The target was a bacterial ArsR family transcriptional regulator: MDKFVAISDPTRRKIIEMLSIKELTSGEIADHFQCSAPAISQHLKVLKTVDIVGMRIDAQKRVYSLRKESLKEVECWASEVSRIWNKQLDSLEQALNQPEN

The starting design was a 73-residue minibinder: SRSATELYELTEEIGLRSLSRLVGIAMATGRVAILKEIKRMTEQLYRENEQAPAVQEMADEVLALVNAKLAAQ

Predicted starting complex, target first:
């Protein structure tokens, strides 16, 4: 699963915004949503798998934090994807201006 | 600073801008080789943006235009 698929879900985007403010336990995150604690745990697992969030044990609680460097990687990737698409589109537009053979 | 929502919107924007350019090219030509390449690129954007309804809708419009022009050949 890539980072763009991971952030495409509105619930996961909200979790990331909450963690940009401070570190939170899964319980604290779940209190904000009207969904089950297992559902929140699955979202956190997805975000952890793609390295957008980190987790540590503090006083026997799972504490989640945002890995901000991973979001910078997503921005850089998006810029590269844009460059690749623009090159292909430029080539196609140039073909329009050339005679058929 | 950039949020996750802003980064997701940037990816969607790349798809929509690319599709807008593809529409313009598809409208400007009847050349089969170019129309087929537009179709391939549009299908790729469709697959790469499964979670972006605006991209999905615009890609469907591009495919409809391209397929109509190919059928008129």
């Amino acid at each position: 699963m890539d980072k763009f698929v991971a952030i495409s879900d509105p619930t996961r985007r909200k979790i990331i915004e909450m963690l940009s403010i401070k570190e939170l336990t899964s319980g604290e995150i779940a209190d904000h949503f009207q969904c089950s604690a297992p559902a929140i745990s699955q979202h956190l697992k997805v975000l952890k798998t793609v390295d957008i969030v980190g987790m540590r044990i503090d006083a026997q609680k799972r504490v989640y934090s945002l890995r901000k460097e991973s979001l910078k990687e997503v921005e850089c990737w998006a810029s590269e994807v844009s460059r690749i698409w623009n090159k292909q589109l430029d080539s196609l537009e140039q073909a329009l201006n050339q005679p058929e053979n | 600073s950039r949020s996750a929502t802003e980064l997701y919107e940037l990816t969607e924007e790349i798809g929509l801008r690319s599709l807008s350019r593809l529409v313009g090219i598809a409208m400007a030509t009847g050349r089969v080789a170019i129309l087929k390449e537009i179709k391939r690129m549009t299908e790729q954007l469709y697959r790469e943006n499964e979670q972006a309804p605006a991209v999905q809708e615009m890609a469907d419009e591009v495919l409809a235009l391209v397929n109509a022009k190919l059928a008129a050949q």

The site was largely helical. The binder's first helix ran from target residues F4, R13 and V74 across to L89, L92 and L96, forming salt bridges with the target's E75, D90 and E93. Its second helix covered target W85, Q88 and L92. All structures and outcomes here were computed, with no measured affinities behind them.

Round 1 combined L7M, L45A and Q51E. Binder L7 had rested against target V74 and E75, L45 lay on W85, and Q51 grazed S8. With these changes, the binder was predicted to hold the target far less firmly. No reliable pose emerged, so the loss could not be traced to any one change, and the starting design stayed.

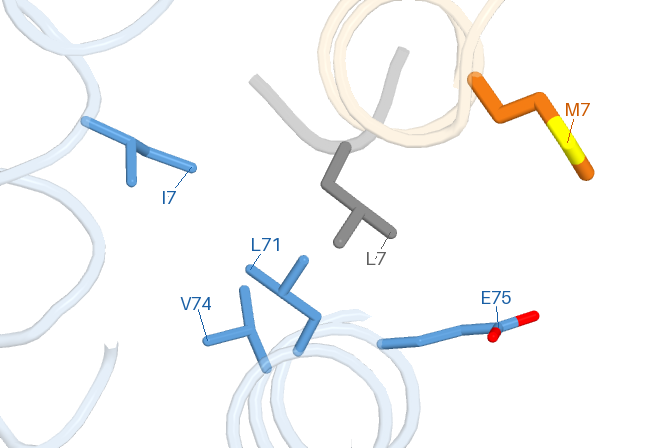
L7M overlaid on the earlier pose, with the old side chain gray, the new one orange, and target I7, L71, V74 and E75 blue. Each close-up shows one of several predicted models, with close polar atoms joined by dashes; the text follows the consensus of the predictions, so the two can differ.

Round 2 brought I25M, G30D and A52V. Binder I25 had touched target L92, E93 and L96, while the two loop residues had no lasting contact. Predicted binding got much better, and all three were kept. M25 had the same partners, V52 reached target F4, and D30 stayed off the interface. Binder R31 gained a hydrogen bond to the L96 backbone, while R40 lost one to Q88. Better nonpolar packing may have helped, but no change was isolated.

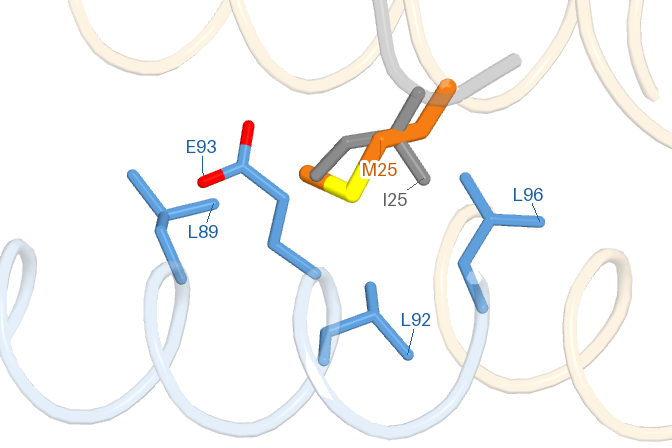
I25M beside target L89, L92, E93 and L96.

Round 3 tried T11I, where the threonine lay against target F4 and W77. In the model, this appeared to enhance binding, and it was carried forward. Isoleucine met the same aromatic rings, which probably suited a hydrocarbon side chain better than a hydroxyl that is costly to bury.

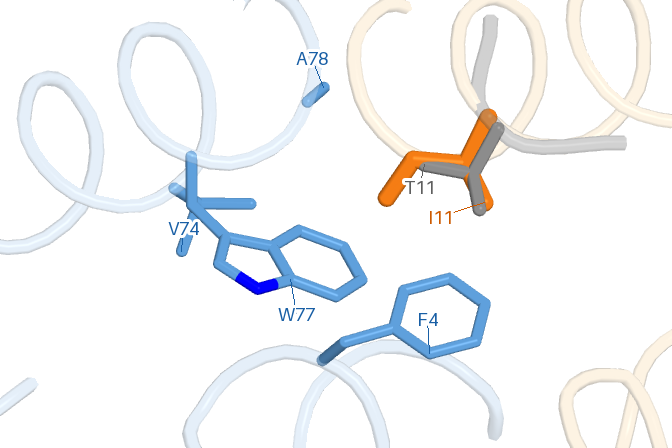
T11I among target F4, V74, W77 and A78.

Round 4 joined S18P, M25I and I38M. Binder S18 had skimmed target W85 and L89, M25 covered L92, E93 and L96, and I38 brushed L92. Predicted binding weakened sharply, and the set was dropped. P18 leaned on W85, I25 missed L96, and M38 remained marginal, while contacts with target S8 and S82 vanished. Proline, which lacks a backbone amide hydrogen, may have distorted the first helix, although the other changes could have contributed.

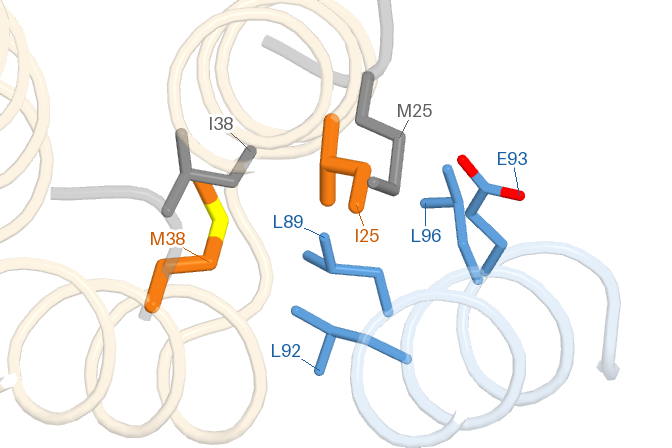
M25I and I38M near target L89, L92, E93 and L96.

Round 5 made I34G, removing a second-helix side chain that sat on target L92 and L96. The change strengthened the predicted interaction and was kept. Glycine scarcely reached L96, but binder M25 gained target L89, and binder E48 and Q51 formed hydrogen bonds to W85 and S8. R31 lost its bond to L96. Removing bulk perhaps let the whole binder settle more favorably.

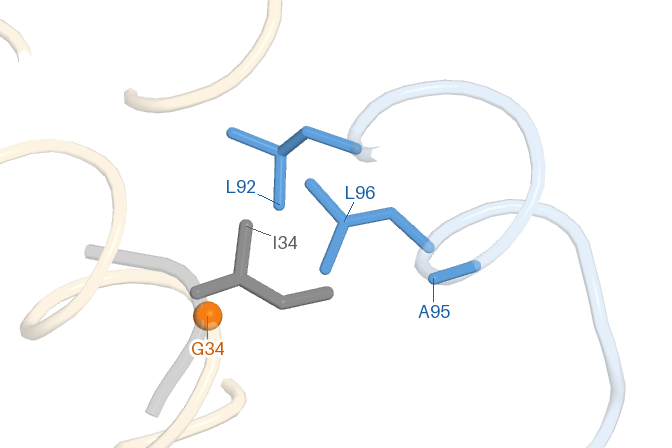
I34G facing target L92, A95 and L96.

Round 6 tested L7K, at a leucine nestled against target L71, V74 and E75. With lysine, the binder was expected to hold the target far less firmly, so leucine stayed. K7 kept those neighbors and even added a salt bridge to E75. The likely cost was stripping water from a charge beside nonpolar side chains, which an ion pair need not repay.

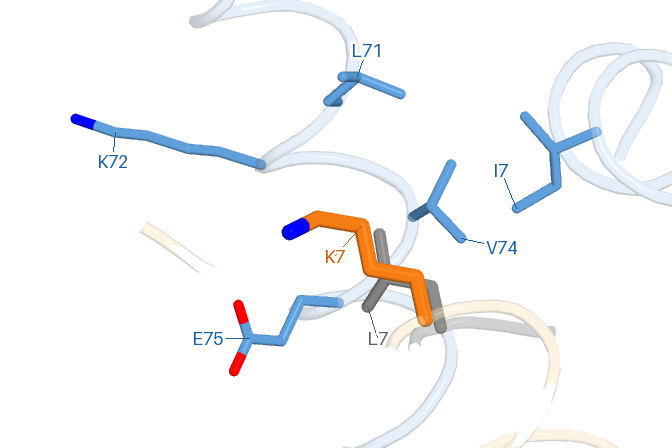
L7K with target I7, L71, K72, V74 and E75.

Round 7 turned to R2M, at a loop arginine that formed a salt bridge with target E75. Predicted binding stayed about where it was, and the change was not kept. Methionine still touched E75, suggesting that the charge pairing had added little.

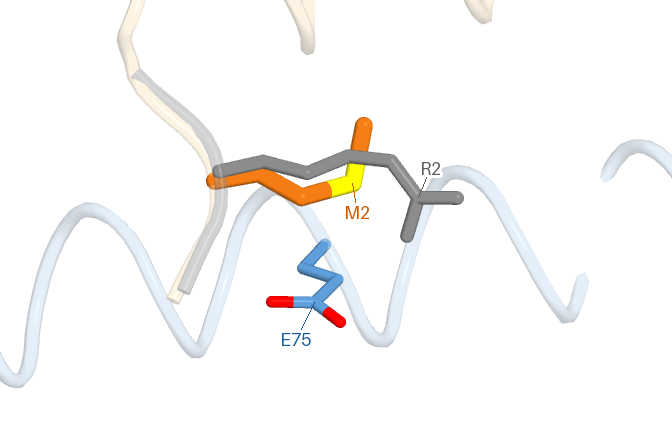
R2M next to target E75.

Round 8 introduced V52Q, where valine rested on target F4. As modeled, it appeared to leave binding essentially unaffected, and valine remained. Glutamine also lay on F4, while binder Q51 gained F4 and lost its hydrogen bond to S8. Position 52 apparently did not require a strictly nonpolar side chain.

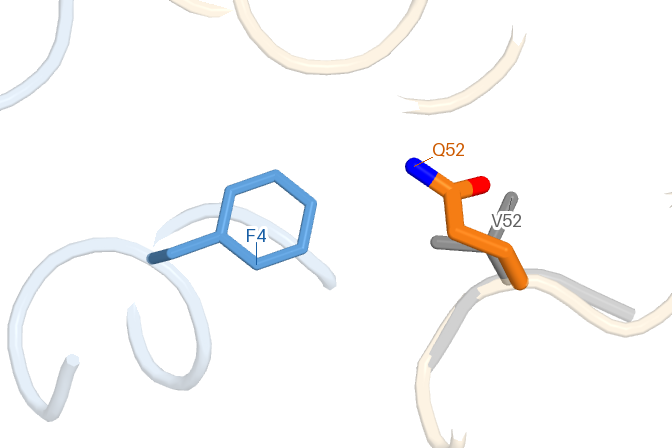
V52Q next to target F4.

Round 9 tried Q51M. The glutamine had contacted target V5 and S8, with a hydrogen bond to the serine. Predicted binding held steady, and Q51 was retained. Methionine kept only the packing against S8, so the hydrogen bond was probably worth little, as is common where water can substitute.

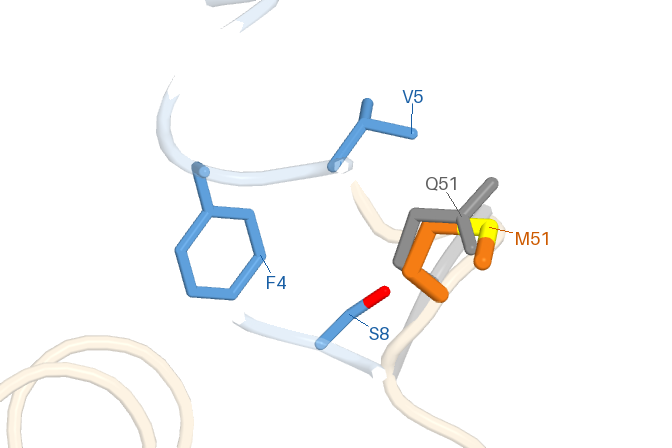
Q51M near target F4, V5 and S8.

Round 10 made G34K, where glycine only just reached target L96. This greatly weakened the predicted interaction and was discarded. The binder could not be placed with confidence, leaving no contacts to read. Since glycine had also outperformed isoleucine, there may have been little room here for bulk, especially with a charge.

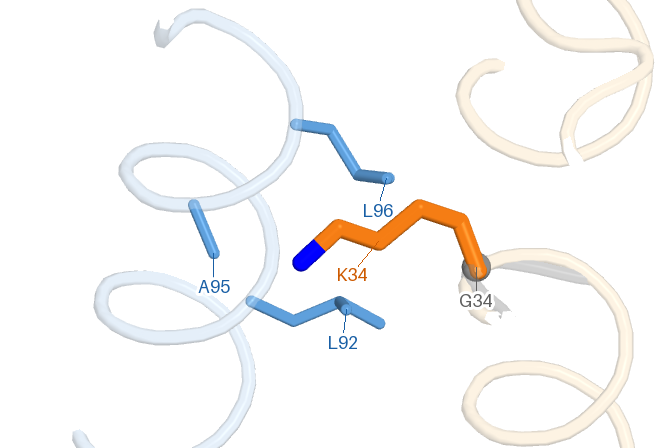
G34K overlaid on the earlier pose, with target L92, A95 and L96.

Round 11 tested L45S, at a leucine lying on target W85. With serine, the binder was predicted to hold the target about as firmly, and the best design so far stood. S45 still met W85, and binder S18 now pressed against it too. A large side chain seemed dispensable at position 45.

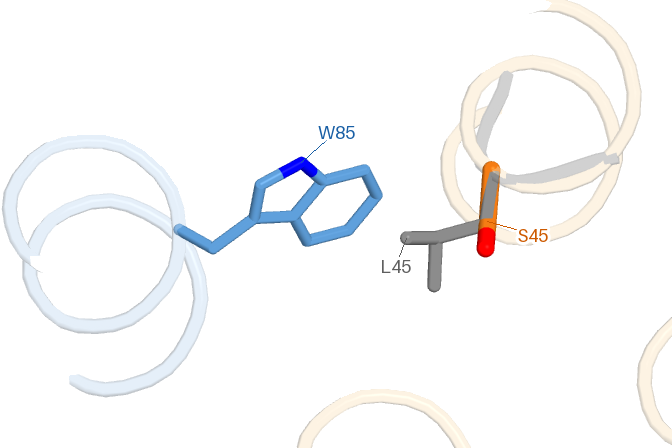
L45S beside target W85.

Round 12 combined T5N, L10I and I14M in the first helix. T5 had grazed target R13, L10 touched A78, and I14 spanned A78 and S82. Computed binding got much worse, and none was kept. N5 gained a hydrogen bond to R13 and M14 added V81, but I10 left the interface and binder Q51 lost its bond to S8. Disturbed packing around A78 was one possible cause, though the changes were not separated.

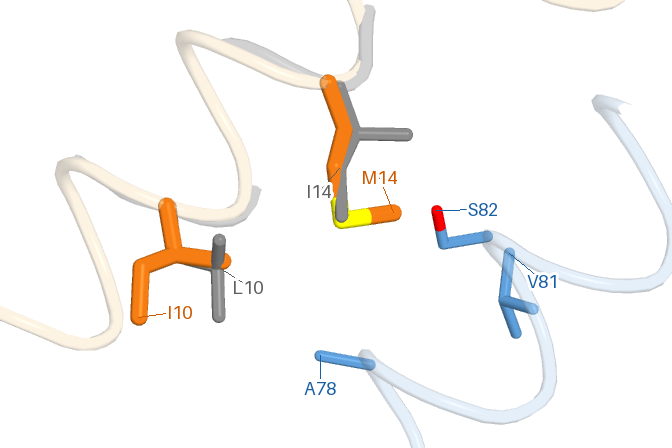
I14M and L10I opposite target A78, V81 and S82.

Round 13 brought E37W, where glutamate leaned on target L92. The modeled change appeared to make little difference to binding and was set aside. Tryptophan covered both L92 and A95, but binder M25 lost L89, so gain and loss may have canceled.

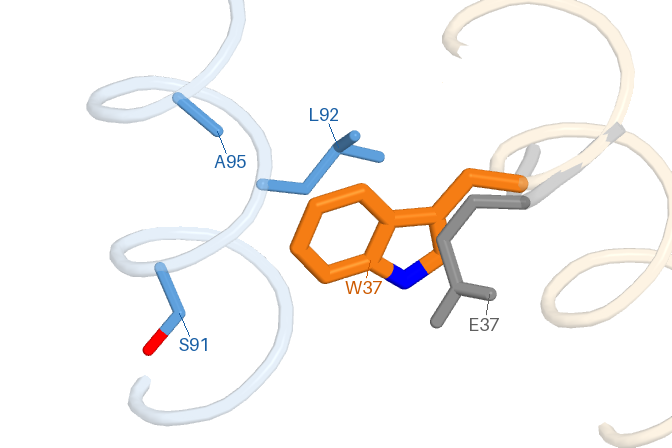
E37W with target S91, L92 and A95.

Round 14 tried E48P, at a second-helix glutamate hydrogen-bonded to target W85. With proline, predicted binding weakened greatly, and E48 stayed. P48 had no stable contact, binder M41 and Q44 came away from W85, and L10 left A78. Such widespread losses suggested a disturbed helix more than a single missing bond.

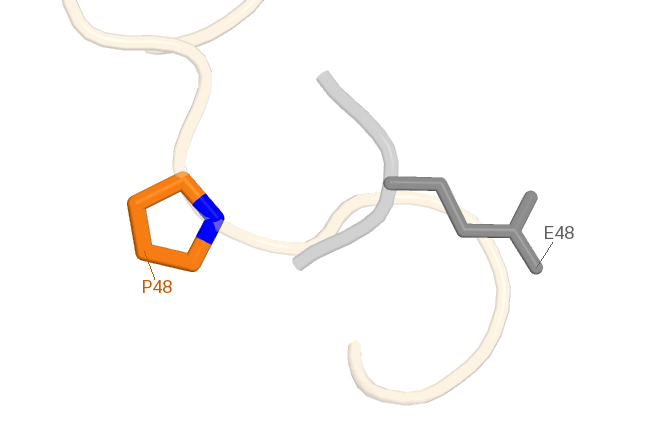
E48P, with the old binder overlaid on the new pose.

Round 15 made I38F, where isoleucine lightly touched target L92 and L96. It severely weakened the computed interaction and was dropped. No dependable pose was available to explain why, though the rigid ring might have crowded the interface or the binder's own core.

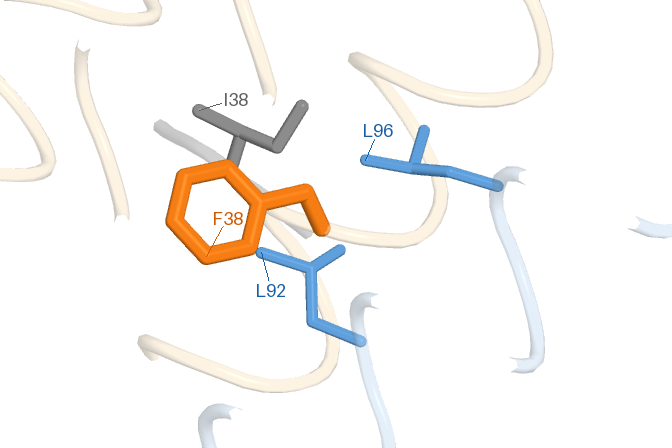
I38F near target L92 and L96.

Round 16 reversed a charge with R21E. The arginine had lain on target L89 and formed salt bridges with D90 and E93. With glutamate, the binder was expected to hold the target roughly as firmly, and R21 remained. E21 still touched L89 but sat near the like-charged D90, and binder I14 lost A78. These contacts did not explain the tolerance, though water may have screened the charges.

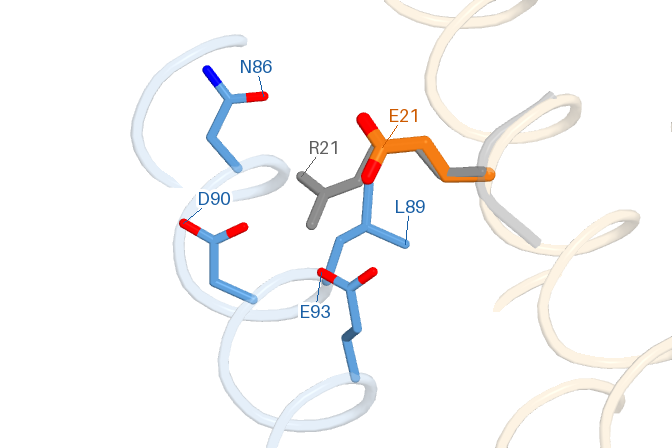
R21E among target N86, L89, D90 and E93.

Round 17 grouped S18P, R47K and Q51N. Binder S18 had brushed target W85 and L89, R47 had no regular partner, and Q51 touched V5 and hydrogen-bonded to S8. Predicted binding got far worse, and the set was discarded. P18 met W85 and L89, K47 stayed clear, and N51 only skimmed V5 and S8. First-helix contacts shifted toward target I7 and E75, with binder Y8 losing F4 and I11 losing W77 and A78. Proline was again the suspect, but it was never tested alone here.

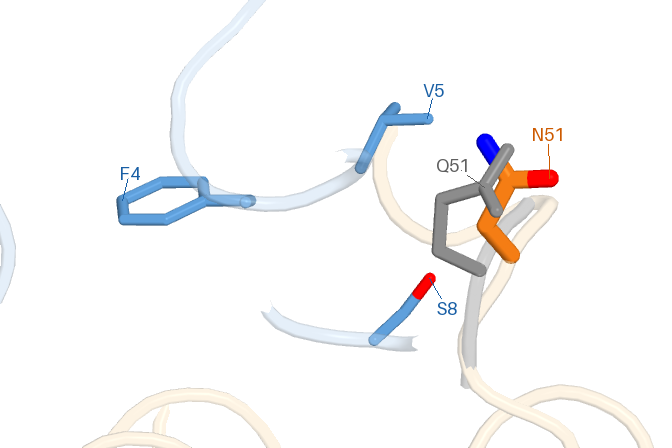
Q51N near target F4, V5 and S8.

Round 18 combined L7E, Y8P and R21E. Binder L7 had contacted target L71, V74 and E75, Y8 covered F4, S8 and R13, and R21 engaged L89, D90 and E93. In the model, the set appeared to impair binding severely and was not kept. No trustworthy pose resulted. Because R21E alone had been tolerated, the charge at position 7, the helical proline at 8, or both were likelier causes.

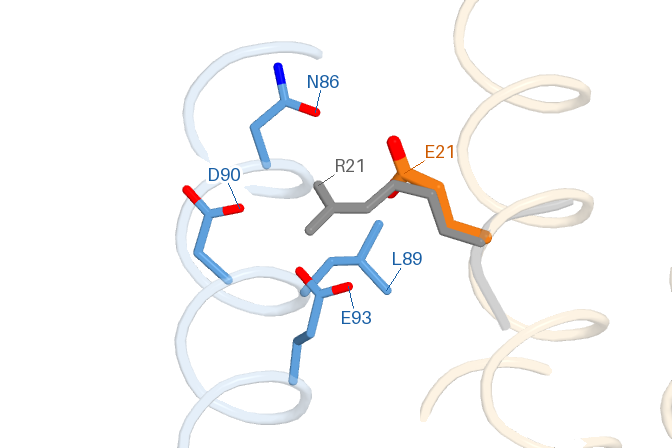
R21E overlaid on the earlier pose, with target N86, L89, D90 and E93.

Round 19 tested E48D, shortening the side chain that hydrogen-bonded to target W85. Predicted binding held steady, and glutamate was retained. Aspartate lost the bond and hardly reached W85, supporting the inference that proline's harm at this position had come through the backbone.

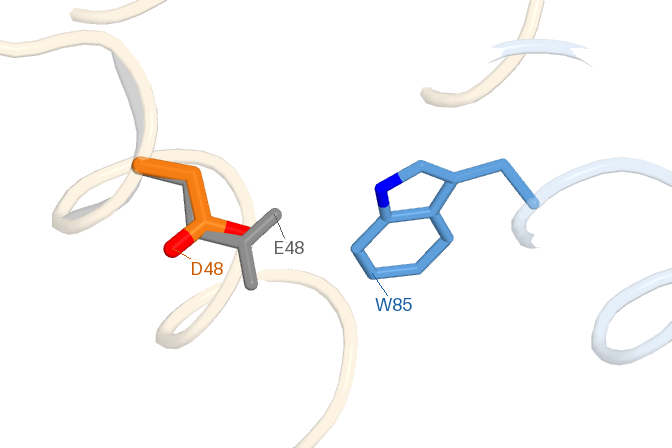
E48D beside target W85.

The overall best design came from round 5, carried T11I, I25M, G30D, I34G and A52V, and was predicted to bind far better than the start, through a confidently modeled interface: SRSATELYELIEEIGLRSLSRLVGMAMATDRVAGLKEIKRMTEQLYRENEQVPAVQEMADEVLALVNAKLAAQ

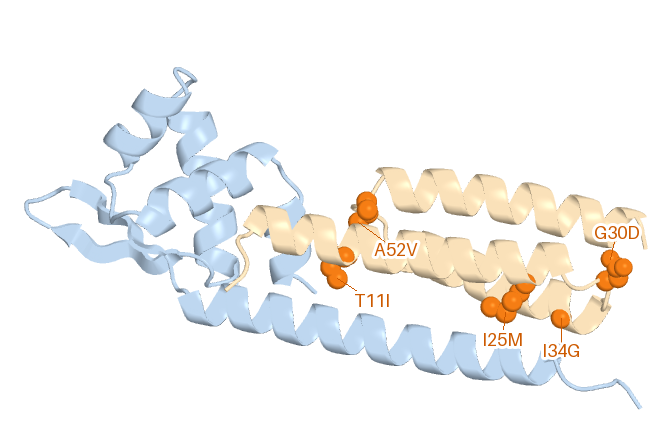
The final complex, with the target pale blue, the binder pale orange, and side chains that differ from the start as orange spheres.

For this target, the predictions favored nonpolar packing from intact helices. At one end, binder L7 lay against target L71 and V74, and I11 against F4, W77 and A78. Both positions preferred a hydrocarbon side chain to the polar or charged alternative tested alone, and binder Y8, L10 and I14 extended that surface. Farther along, binder L22, M25 and M41 covered the target's W85, L89, L92 and L96, with glycine the best residue tried at nearby position 34. M25, D30 and V52 earned their place only as a group.

The binder's salt bridges from R2 and R21 and hydrogen bonds from E48 and Q51 each seemed dispensable, and positions 37, 45 and 52 tolerated quite different side chains. The predictions argued against charge at position 7, a long charged side chain at 34, an aromatic ring at 38, and proline within either interface helix.